How a nanobody meets a tyrosine on a bacterial cytochrome

What does a binder do with an exposed tyrosine? One such residue sits at the centre of the site studied here, on a helix of the target, with a glutamate beside it, histidines further along the same helix, and arginines close by. The target is p-cresol methylhydroxylase from bacteria, an enzyme that oxidises p-cresol, and the chain shown may be only one part of it. The binder is a nanobody, a single antibody domain that makes contact mainly through three loops, CDR1, CDR2 and CDR3.

Target sequence: MKSAIRTTIAMAALLGAALPAAGAEPEGKEVFDRYCIHCHGPGNETPGTLQLARTRGKELALLTERTDLAPEYIRHVVRHGLRSMPAFVPSELTDAHLEALVRYLTAGR

Starting nanobody sequence: QVQLVESGGGLVQPGRSLRLSCAASGYTVSDYSNAWYRQAPGKQRELVASIFDDGTTTYADSVKGRFTISRDNGKNTVYLQMNSLKPEDTAVYYCNVLDRPYWGQGTQVTVSS

Here is the predicted structure of the unmutated complex.
């Protein structure tokens, strides 16, 4: 009589191995929407956009419409703050999230 | 209107120094973050040095220790002191305001033996 020892193939699906295919890093828009949009969103009443309108002019006020922001400038301001804008430490906004944000804000170039 | 006028470029031998100047009008240099970029033939423009409105400076790795960015608020001018120049520093150098879309005409720096 043949043994019925049935080895179940671990359907390891390797879905874990497909982590990169599931968007391993947050999109820069998601980072912006989580940390930035409440101050830098559209409209004349968000405090970051309003302050930039006063200091830089209306044409440069909305960050998501800018095509001229230098990546190093974004990194500096996010990590060190600017006037009333708070600094974001790496435990709050990781380096990987910062780079995604930089790519998002500079992609319209 | 913002105007940026670069000067101080020239032809120099390797190991020599140049000082670039960026005379600004239409804004106060101490209220903004200023930068120097360079563009070699056939290459993309690259950030060389920045001086932020809080006085912090940063440099590209290729120029760290050789180049110094500074400003003179009384003259409304941003400087780039370039020491120990190398042939690979040959480029057109531009000054810029980091969060505004203004560029000067540039000044040529050529380092050749």
């Amino acid at each position: 009589m043949k043994s019925a020892i049935r080895t179940t193939i671990a359907m390891a699906a390797l879905l874990g191995a497909a982590l990169p295919a599931a968007g391993a890093e947050p999109e820069g828009k998601e980072v912006f929407d989580r940390y930035c949009i409440h101050c830098h969103g559209p409209g004349n009443e968000t405090p970051g956009t309003l302050q930039l309108a006063r200091t830089r002019g209306k044409e440069l006020a909305l960050l998501t419409e800018r095509t001229d922001l230098a990546p190093e400038y974004i990194r500096h301001v996010v990590r060190h703050g600017l006037r009333s804008m708070p600094a974001f430490v790496p435990s709050e906004l990781t380096d990987a999230h910062l780079e995604a944000l930089v790519r998002y804000l500079t992609a319209g170039r | 209107q913002v105007q940026l006028v670069e000067s101080g470029g020239g032809l120099v031998q390797p190991g020599r120094s140049l000082r670039l100047s960026c005379a600004a009008s239409g804004y106060t240099v101490s209220d903004y973050s200023n930068a120097w970029y360079r563009q070699a033939p056939g290459k993309q423009r690259e950030l060389v040095a920045s001086i932020f409105d809080d006085g912090t400076t940063t440099y590209a790795d290729s120029v760290k220790g050789r180049f110094t960015i500074s400003r003179d608020n009384g003259k409304n001018t941003v400087y780039l002191q370039m020491n120990s120049l190398k042939p690979e520093d040959t480029a057109v150098y531009y000054c810029n305001v980091l969060d505004r879309p203004y560029w000067g005409q540039g000044t040529q720096v050529t380092v050749s033996s």

Residues are numbered sequentially along each chain as shown, not by an antibody scheme. No laboratory measurement stands behind what follows: the structures are computed, and each effect is called from how a structure prediction model rates the interface.

The central tyrosine is Tyr73 of the target. In the starting model, four binder residues meet it: Ser33 from CDR1, Phe52 from CDR2, and Leu98 and Asp99 from CDR3. Asp99 also forms a salt bridge with target Arg56. Asp54 of the binder hydrogen-bonds to target His76, and Pro101 rests on target Leu60 and Asp68. Each variant below changes the current lead, which at first is this starting design.

Q: Leu98 sits in CDR3, facing the target's tyrosine. What does the edit L98Y do?

A: It is predicted to bind far better, and becomes the current lead. Leu98 touches only target Tyr73; Tyr98 touches both Tyr73 and Ala70. Binder Asp99 also gains a salt bridge with target Arg66, while Arg100 lets go of Leu60. The larger aromatic side chain probably covers more of this surface.

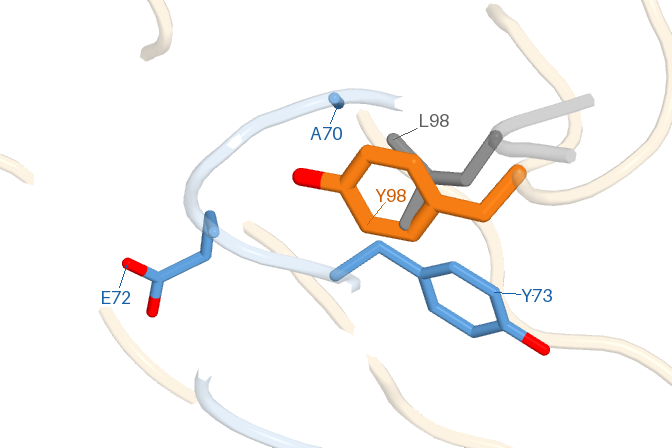
L98Y, with the old side chain in gray, the new one in orange and target residues Ala70, Glu72 and Tyr73 in blue. The close-ups each come from a single predicted structure, whose polar contacts are dashed; the discussion ignores those that don't recur across predictions.

Q: Suppose three edits arrive together: D53V in CDR2, with Y98I and P101R in CDR3. How does the variant fare?

A: It is predicted to bind far worse, so the current lead stays. Before the edits, Asp53 lies at the edge of target His76, Leu82 and Arg83, Tyr98 covers Ala70 and Tyr73, and Pro101 rests on Leu60 and Asp68. Afterwards the model cannot place the binder with confidence, so no new contacts can be read. Isoleucine has no aromatic ring to offer Tyr73, which may contribute, but the three edits cannot be separated.

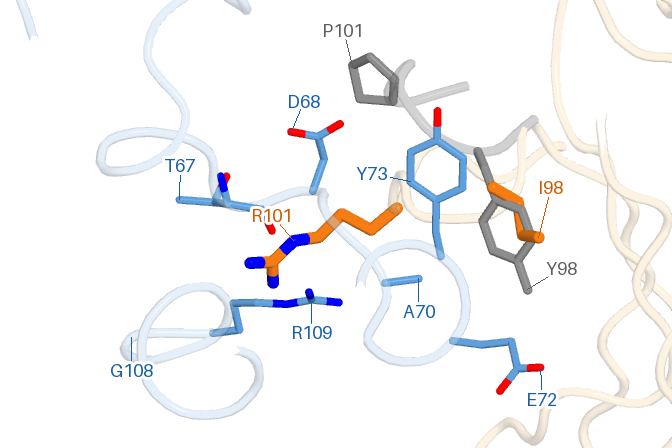
Y98I and P101R, laid onto the earlier design's pose, near target Asp68, Ala70, Glu72, Tyr73 and Arg109.

Q: What follows from D31N and N34H in CDR1 combined with T58I in CDR2?

A: This variant is predicted to be beneficial, and all three edits carry forward. Asp31 gives up a backbone hydrogen bond to target Arg83, and position 34 has no steady target contact before or after. Ile58, however, now rests on target Glu72, where Thr58 touches nothing steadily. Binder Tyr37 and Tyr98 each gain a hydrogen bond to Glu72, though Tyr32 leaves Arg56. Isoleucine's larger nonpolar side chain may help at position 58, but the credit belongs to the group.

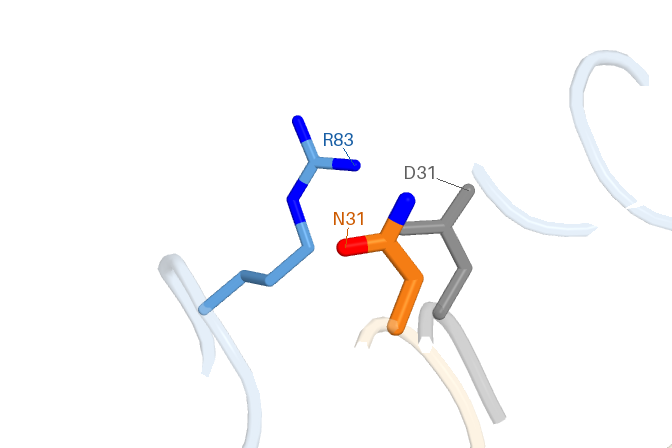
D31N, shown with target Arg83.

Q: Now T56I in CDR2 joins Y98L and P101N in CDR3. Better or worse?

A: Far worse, by prediction, and the current lead is unchanged. Thr56 touches target His76, but Ile56 finds no steady partner in this model. Leu98 keeps Tyr73 and loses Ala70 and Glu72, including the hydrogen bond to Glu72. Asn101 trades Leu60 for Asp68, Asp99 loses its salt bridge with Arg66, and Tyr32 regains Arg56. Leucine has no hydroxyl group with which to replace tyrosine's hydrogen bond, a likely part of the loss.

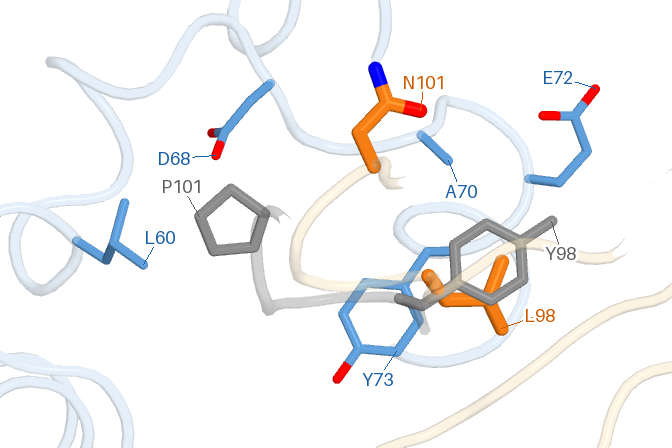
Y98L and P101N, near target Leu60, Asp68, Ala70, Glu72 and Tyr73.

Q: Can other rings serve? Consider F52Y in CDR2 together with Y98H in CDR3.

A: The pair is predicted to be strongly deleterious, and neither edit is kept. In the current lead, Phe52 lies against target Glu72, Tyr73 and His76, while Tyr98 covers Ala70, Glu72 and Tyr73 and hydrogen-bonds to Glu72. With both changed, the model gives no reliable placement. Histidine is smaller and more polar than tyrosine, so it may cover this patch poorly, though F52Y could share the blame.

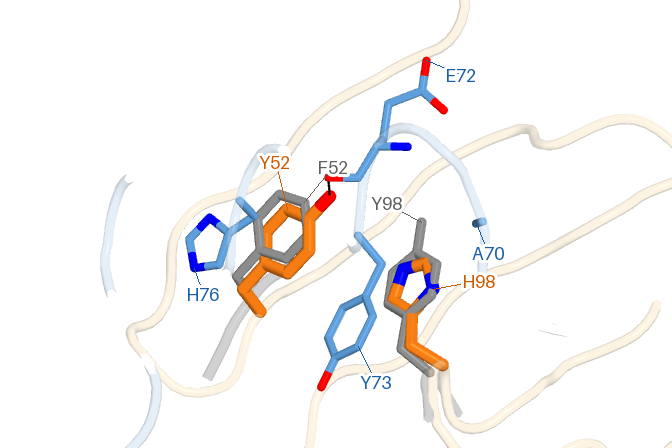
F52Y and Y98H, near target Ala70, Glu72, Tyr73 and His76.

Q: What if T56I and I58T, both in CDR2, accompany Y98L in CDR3?

A: The variant is predicted to bind far worse, and the current lead stands. Ile56 does reach further than Thr56 here, touching target His80 as well as His76. Thr58, though, loses the contact with Glu72, and Leu98 keeps only Tyr73. The salt bridge between binder Asp99 and target Arg66 disappears too. Threonine offers less nonpolar surface than isoleucine, which may explain the loss at 58, but not how much each edit matters.

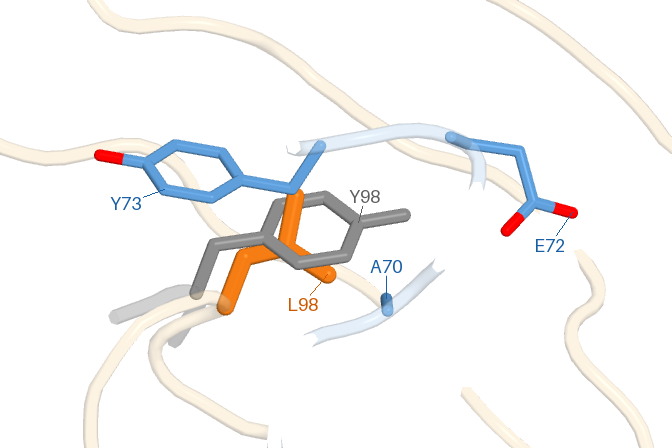
Y98L, near target Ala70, Glu72 and Tyr73.

Q: Two neighbouring stretches of CDR2 change next: D53E and T56I. What is the effect?

A: Together they are predicted to bind better, and both enter the current lead. Asp53 only grazes target His76 and Leu82, whereas Glu53 settles against Leu82. Ile56 touches both His76 and His80, where Thr56 touches His76 alone. Tyr32 also returns to Arg56. Both new side chains are larger than the old ones, which probably lets them cover more of the helix and the loop beyond it; their separate shares are unknown.

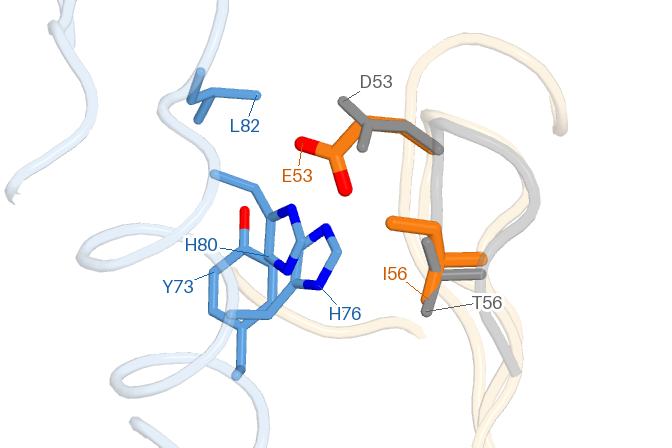
D53E and T56I, near target Tyr73, His76, His80 and Leu82.

Q: How does the design respond to S50A and F52I in CDR2 with Y98H in CDR3?

A: Badly: the variant is predicted to bind far worse, and the current lead is retained. Ser50 has only marginal contact with target Glu72, but Phe52 and Tyr98 are both substantial, meeting at Glu72 and Tyr73. After the edits the model has no dependable pose. Replacing Phe52 with isoleucine removes an aromatic ring from beside Tyr73 and His76, one plausible cause among three edits.

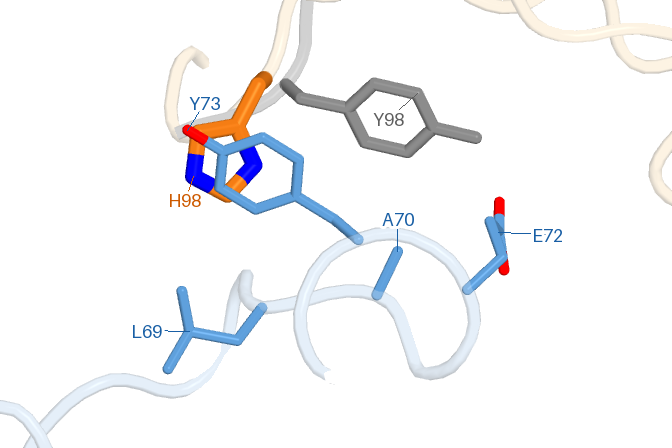
Y98H, laid onto the earlier design's pose, near target Leu69, Ala70, Glu72 and Tyr73.

Q: Take F52Y by itself. What does one added hydroxyl do at this CDR2 position?

A: It is predicted to be deleterious, though not drastically, and Phe52 remains. Tyr52 still lies against target Tyr73 and His76 and adds a hydrogen bond to the backbone of Glu72. Binder Tyr32 even gains a hydrogen bond to Arg56, while Ile58 loses Glu72. The contact list alone does not explain the decline; perhaps the more polar side chain suits this spot less well than phenylalanine.

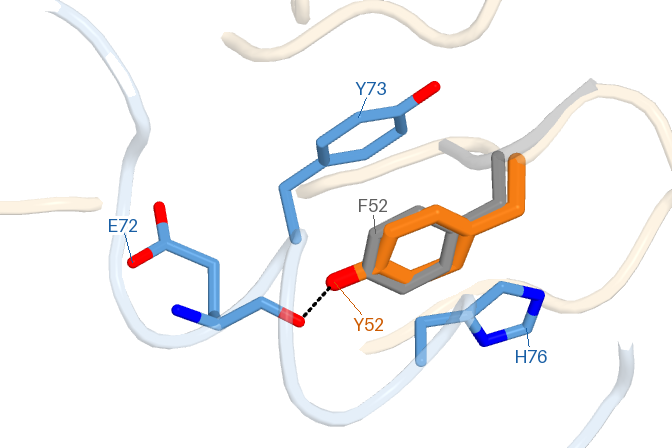
F52Y, near target Glu72, Tyr73 and His76.

Q: What happens when I56L in CDR2 is paired with D99R, a reversal of charge in CDR3?

A: The pair is predicted to bind far worse, and the current lead does not move. Asp99 forms salt bridges with target Arg56 and Arg66, makes a backbone hydrogen bond to Arg56, and touches Tyr73. Ile56 covers His76 and His80. The edited binder has no trustworthy placement. An arginine at 99 would be expected to repel the two target arginines, though I56L is not cleared.

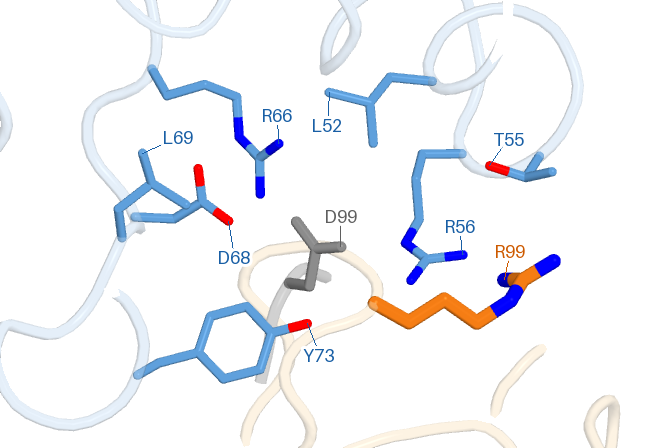
D99R, laid onto the earlier design's pose, near target Arg56, Arg66, Asp68 and Tyr73.

Q: Does keeping the charge but lengthening the side chain work? D99E in CDR3 comes with N31D in CDR1 and E53S in CDR2.

A: This variant, too, is predicted to be strongly deleterious, so nothing carries over. Glu99 still touches target Arg56 and Tyr73 and hydrogen-bonds to Tyr73, but both salt bridges and the backbone bond to Arg56 are gone. Ser53 only skims Leu82, and Asp31 only skims Arg83. Phe52 loses Glu72, and Pro101 loses Leu60. Glutamate's extra length may spoil the fit at 99, with the other edits clouding the picture.

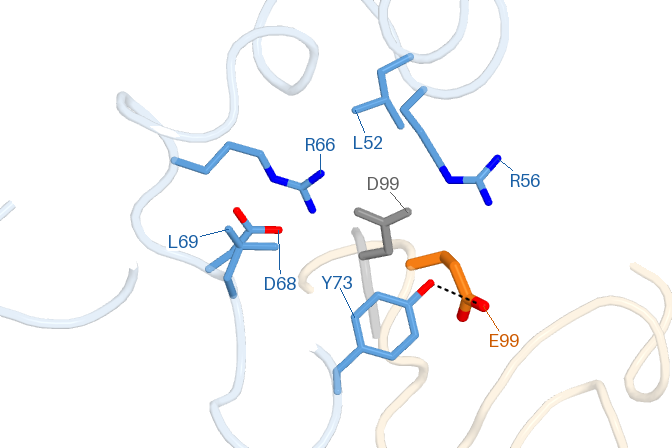
D99E, near target Arg56, Arg66, Asp68 and Tyr73.

Q: I56F puts a bulky ring at CDR2 position 56, and nothing else changes. Is more surface better here?

A: No, it is predicted to bind far worse, and Ile56 stays. Phe56 touches the same two target histidines, His76 and His80, as isoleucine does. Yet the whole pose shifts, and binder Phe52 loses its contact with Glu72. The ring is probably too large for the space between binder and helix.

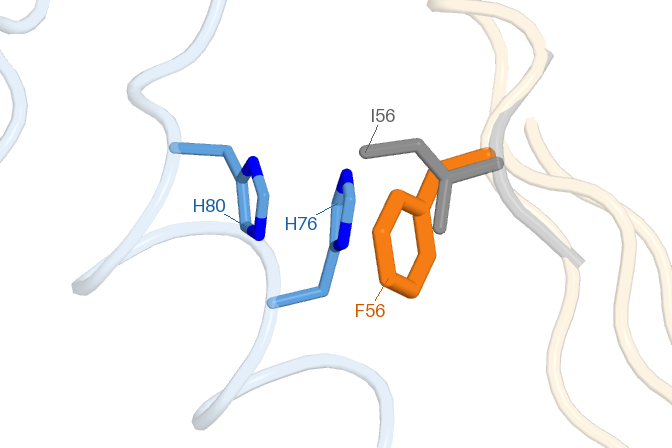
I56F, near target His76 and His80.

Q: What do E53D in CDR2 and P101T in CDR3 do as a pair?

A: They are predicted to bind worse, by a moderate margin, and the current lead holds. Asp53 slips back to a marginal touch on target His76 and Leu82, where Glu53 sits firmly against Leu82. Thr101 gives up Leu60 in exchange for contact and a hydrogen bond with Asp68. The shorter acid at 53 may be part of the cost, but neither edit is isolated.

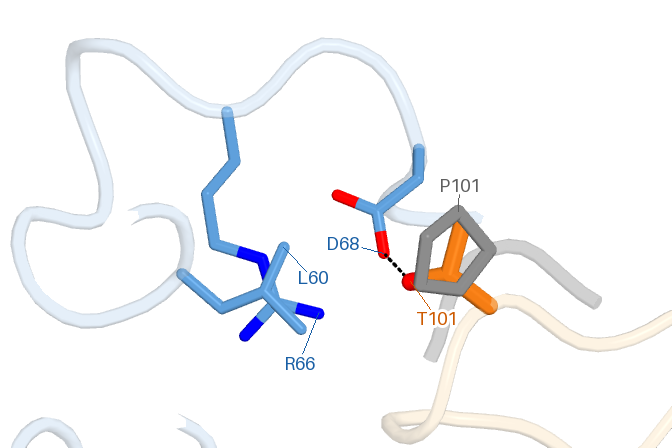
P101T, near target Leu60, Arg66 and Asp68.

Q: Y98L now stands alone. How much rests on this one CDR3 side chain?

A: A great deal, it seems, since the single edit is predicted to bind far worse. Tyr98 remains in the current lead. Leu98 still touches target Glu72 and Tyr73, but loses Ala70 and the hydrogen bond to Glu72. Nearby, Asp99 exchanges its salt bridge with Arg66 for a backbone hydrogen bond to the same residue. Losing both the ring and its hydroxyl is the likely reason.

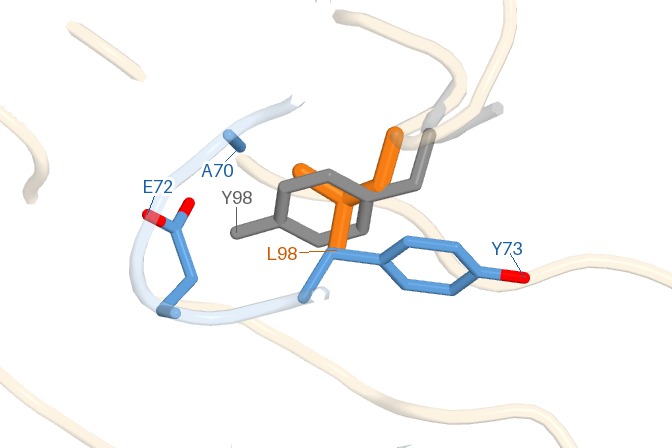
Y98L as a single edit, near target Ala70, Glu72 and Tyr73.

Q: Consider Y32I and S33T in CDR1 alongside D54G in CDR2. What becomes of the binding mode?

A: The variant is predicted to bind worse, and the model places the binder differently. The current lead is kept. Ile32 leaves target Arg56 and merely brushes Arg83; Thr33 leaves Tyr73 for a light touch on Leu82. Gly54 has no steady contact, whereas Asp54 hydrogen-bonds to His76. Glycine has no side chain to make that bond, a probable but not proven contributor.

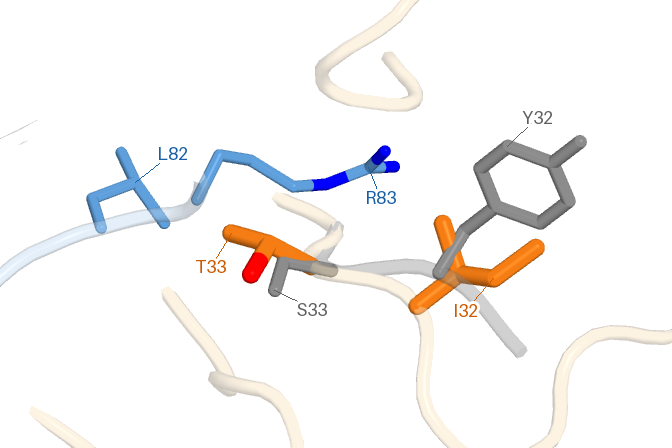
Y32I and S33T, with the old binder laid onto the new pose, near target Leu82 and Arg83.

Q: What if Tyr98 loses only its hydroxyl? Y98F in CDR3 arrives with S33D in CDR1 and D54E in CDR2.

A: The trio is predicted to be strongly deleterious, leaving the current lead in place. Again the pose is different: Phe98 sits on target Leu82 and Arg83 instead of Ala70, Glu72 and Tyr73. Asp33 loses Tyr73 and just reaches Leu82, while Glu54 keeps the hydrogen bond to His76. Phenylalanine cannot hydrogen-bond to Glu72 through its side chain, which may matter, but three edits moved at once.

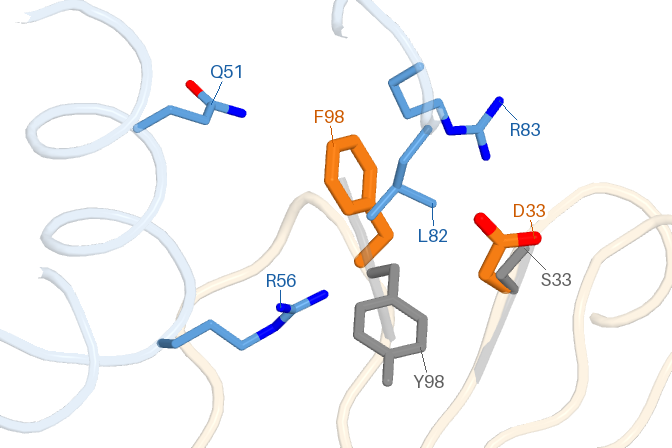
Y98F and S33D, with the old binder laid onto the new pose, near target Gln51, Arg56, Leu82 and Arg83.

Q: F52T and E53Y in CDR2 join D99H in CDR3. Does the interface survive?

A: Apparently not: the variant is predicted to bind far worse, and the current lead persists. Phe52 had covered Glu72, Tyr73 and His76 of the target, Glu53 had met Leu82, and Asp99 had held Arg56 and Arg66. None of these contacts can be assigned in the new model, which lacks a settled pose. Histidine brings no negative charge to the two arginines, a likely handicap within a mixed set.

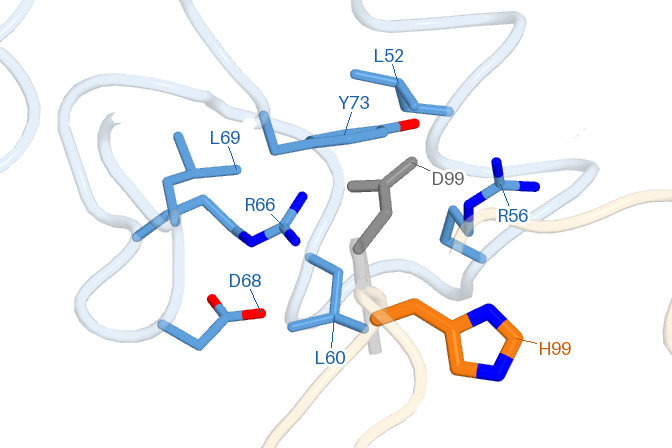
D99H, laid onto the earlier design's pose, near target Arg56, Leu60, Arg66, Asp68 and Tyr73.

Q: How does a small polar residue do at position 56, when I56S in CDR2 is combined with Y98L in CDR3?

A: The combination is predicted to bind far worse, and neither edit is adopted. Ser56 has only a faint contact with target His76 and none with His80. Leu98 keeps Tyr73 alone. Asp99 swaps its Arg66 salt bridge for a backbone hydrogen bond, and Arg100 gains Arg56. Serine offers little nonpolar surface, but Y98L alone already carries a large predicted penalty, so the share due to I56S is unclear.

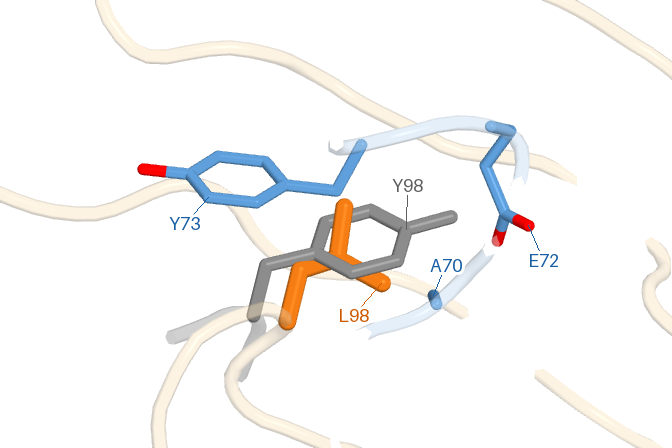
Y98L, near target Ala70, Glu72 and Tyr73.

Q: Finally for CDR3, Y98I and P101R appear with S33N in CDR1. What does the prediction say?

A: It says far worse binding, and the current lead remains. Ser33 touches target Tyr73, Tyr98 covers Ala70, Glu72 and Tyr73, and Pro101 rests on Leu60. With the edits, no placement is reliable enough to describe. Arginine puts a charge where proline met a nonpolar leucine, which may hurt, although Y98I and S33N could each contribute.

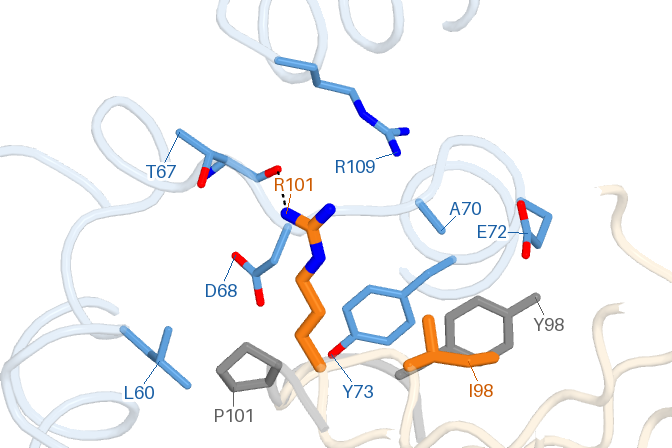
Y98I and P101R, near target Leu60, Asp68, Ala70, Glu72, Tyr73 and Arg109.

The current lead is now the overall best. It carries D31N, N34H, D53E, T56I, T58I and L98Y, and is predicted to bind far better than the starting design, with moderate confidence in the modelled interface.

Final nanobody sequence: QVQLVESGGGLVQPGRSLRLSCAASGYTVSNYSHAWYRQAPGKQRELVASIFEDGITIYADSVKGRFTISRDNGKNTVYLQMNSLKPEDTAVYYCNVYDRPYWGQGTQVTVSS

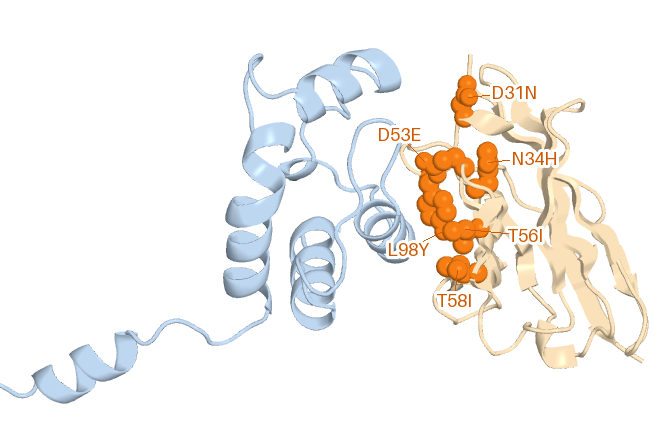
The whole final complex, with the target in pale blue, the binder in pale orange and the side chains that differ from the start as orange spheres.

What does this target want from a binder? The predictions favor a tyrosine at binder position 98, where it covers target Ala70, Glu72 and Tyr73 and hydrogen-bonds to Glu72. Leucine fails there even alone; phenylalanine, histidine and isoleucine fail only in company, so their own costs are less certain.

At 99 they favor aspartate, facing target Arg56 and Arg66. Arginine, histidine and even glutamate accompany large predicted losses, though never as single edits. At 52 they favor phenylalanine against Tyr73 and His76: tyrosine alone is worse, while isoleucine and threonine appear only in failing groups.

Position 56 seems to want a mid-sized nonpolar side chain along His76 and His80. Isoleucine suits it, and phenylalanine alone is much worse. Glutamate at 53 and isoleucine at 58 look helpful, but each arrived with other edits. Aspartate at 54 and proline at 101 are best left alone on present evidence, which also comes only from groups.

What to avoid, then, is positive charge facing the target's arginines, loss of the ring or hydroxyl at 98, and excess bulk at 56. An added hydrogen bond is no guarantee either, as F52Y shows. Whether any of these designs truly binds remains unknown.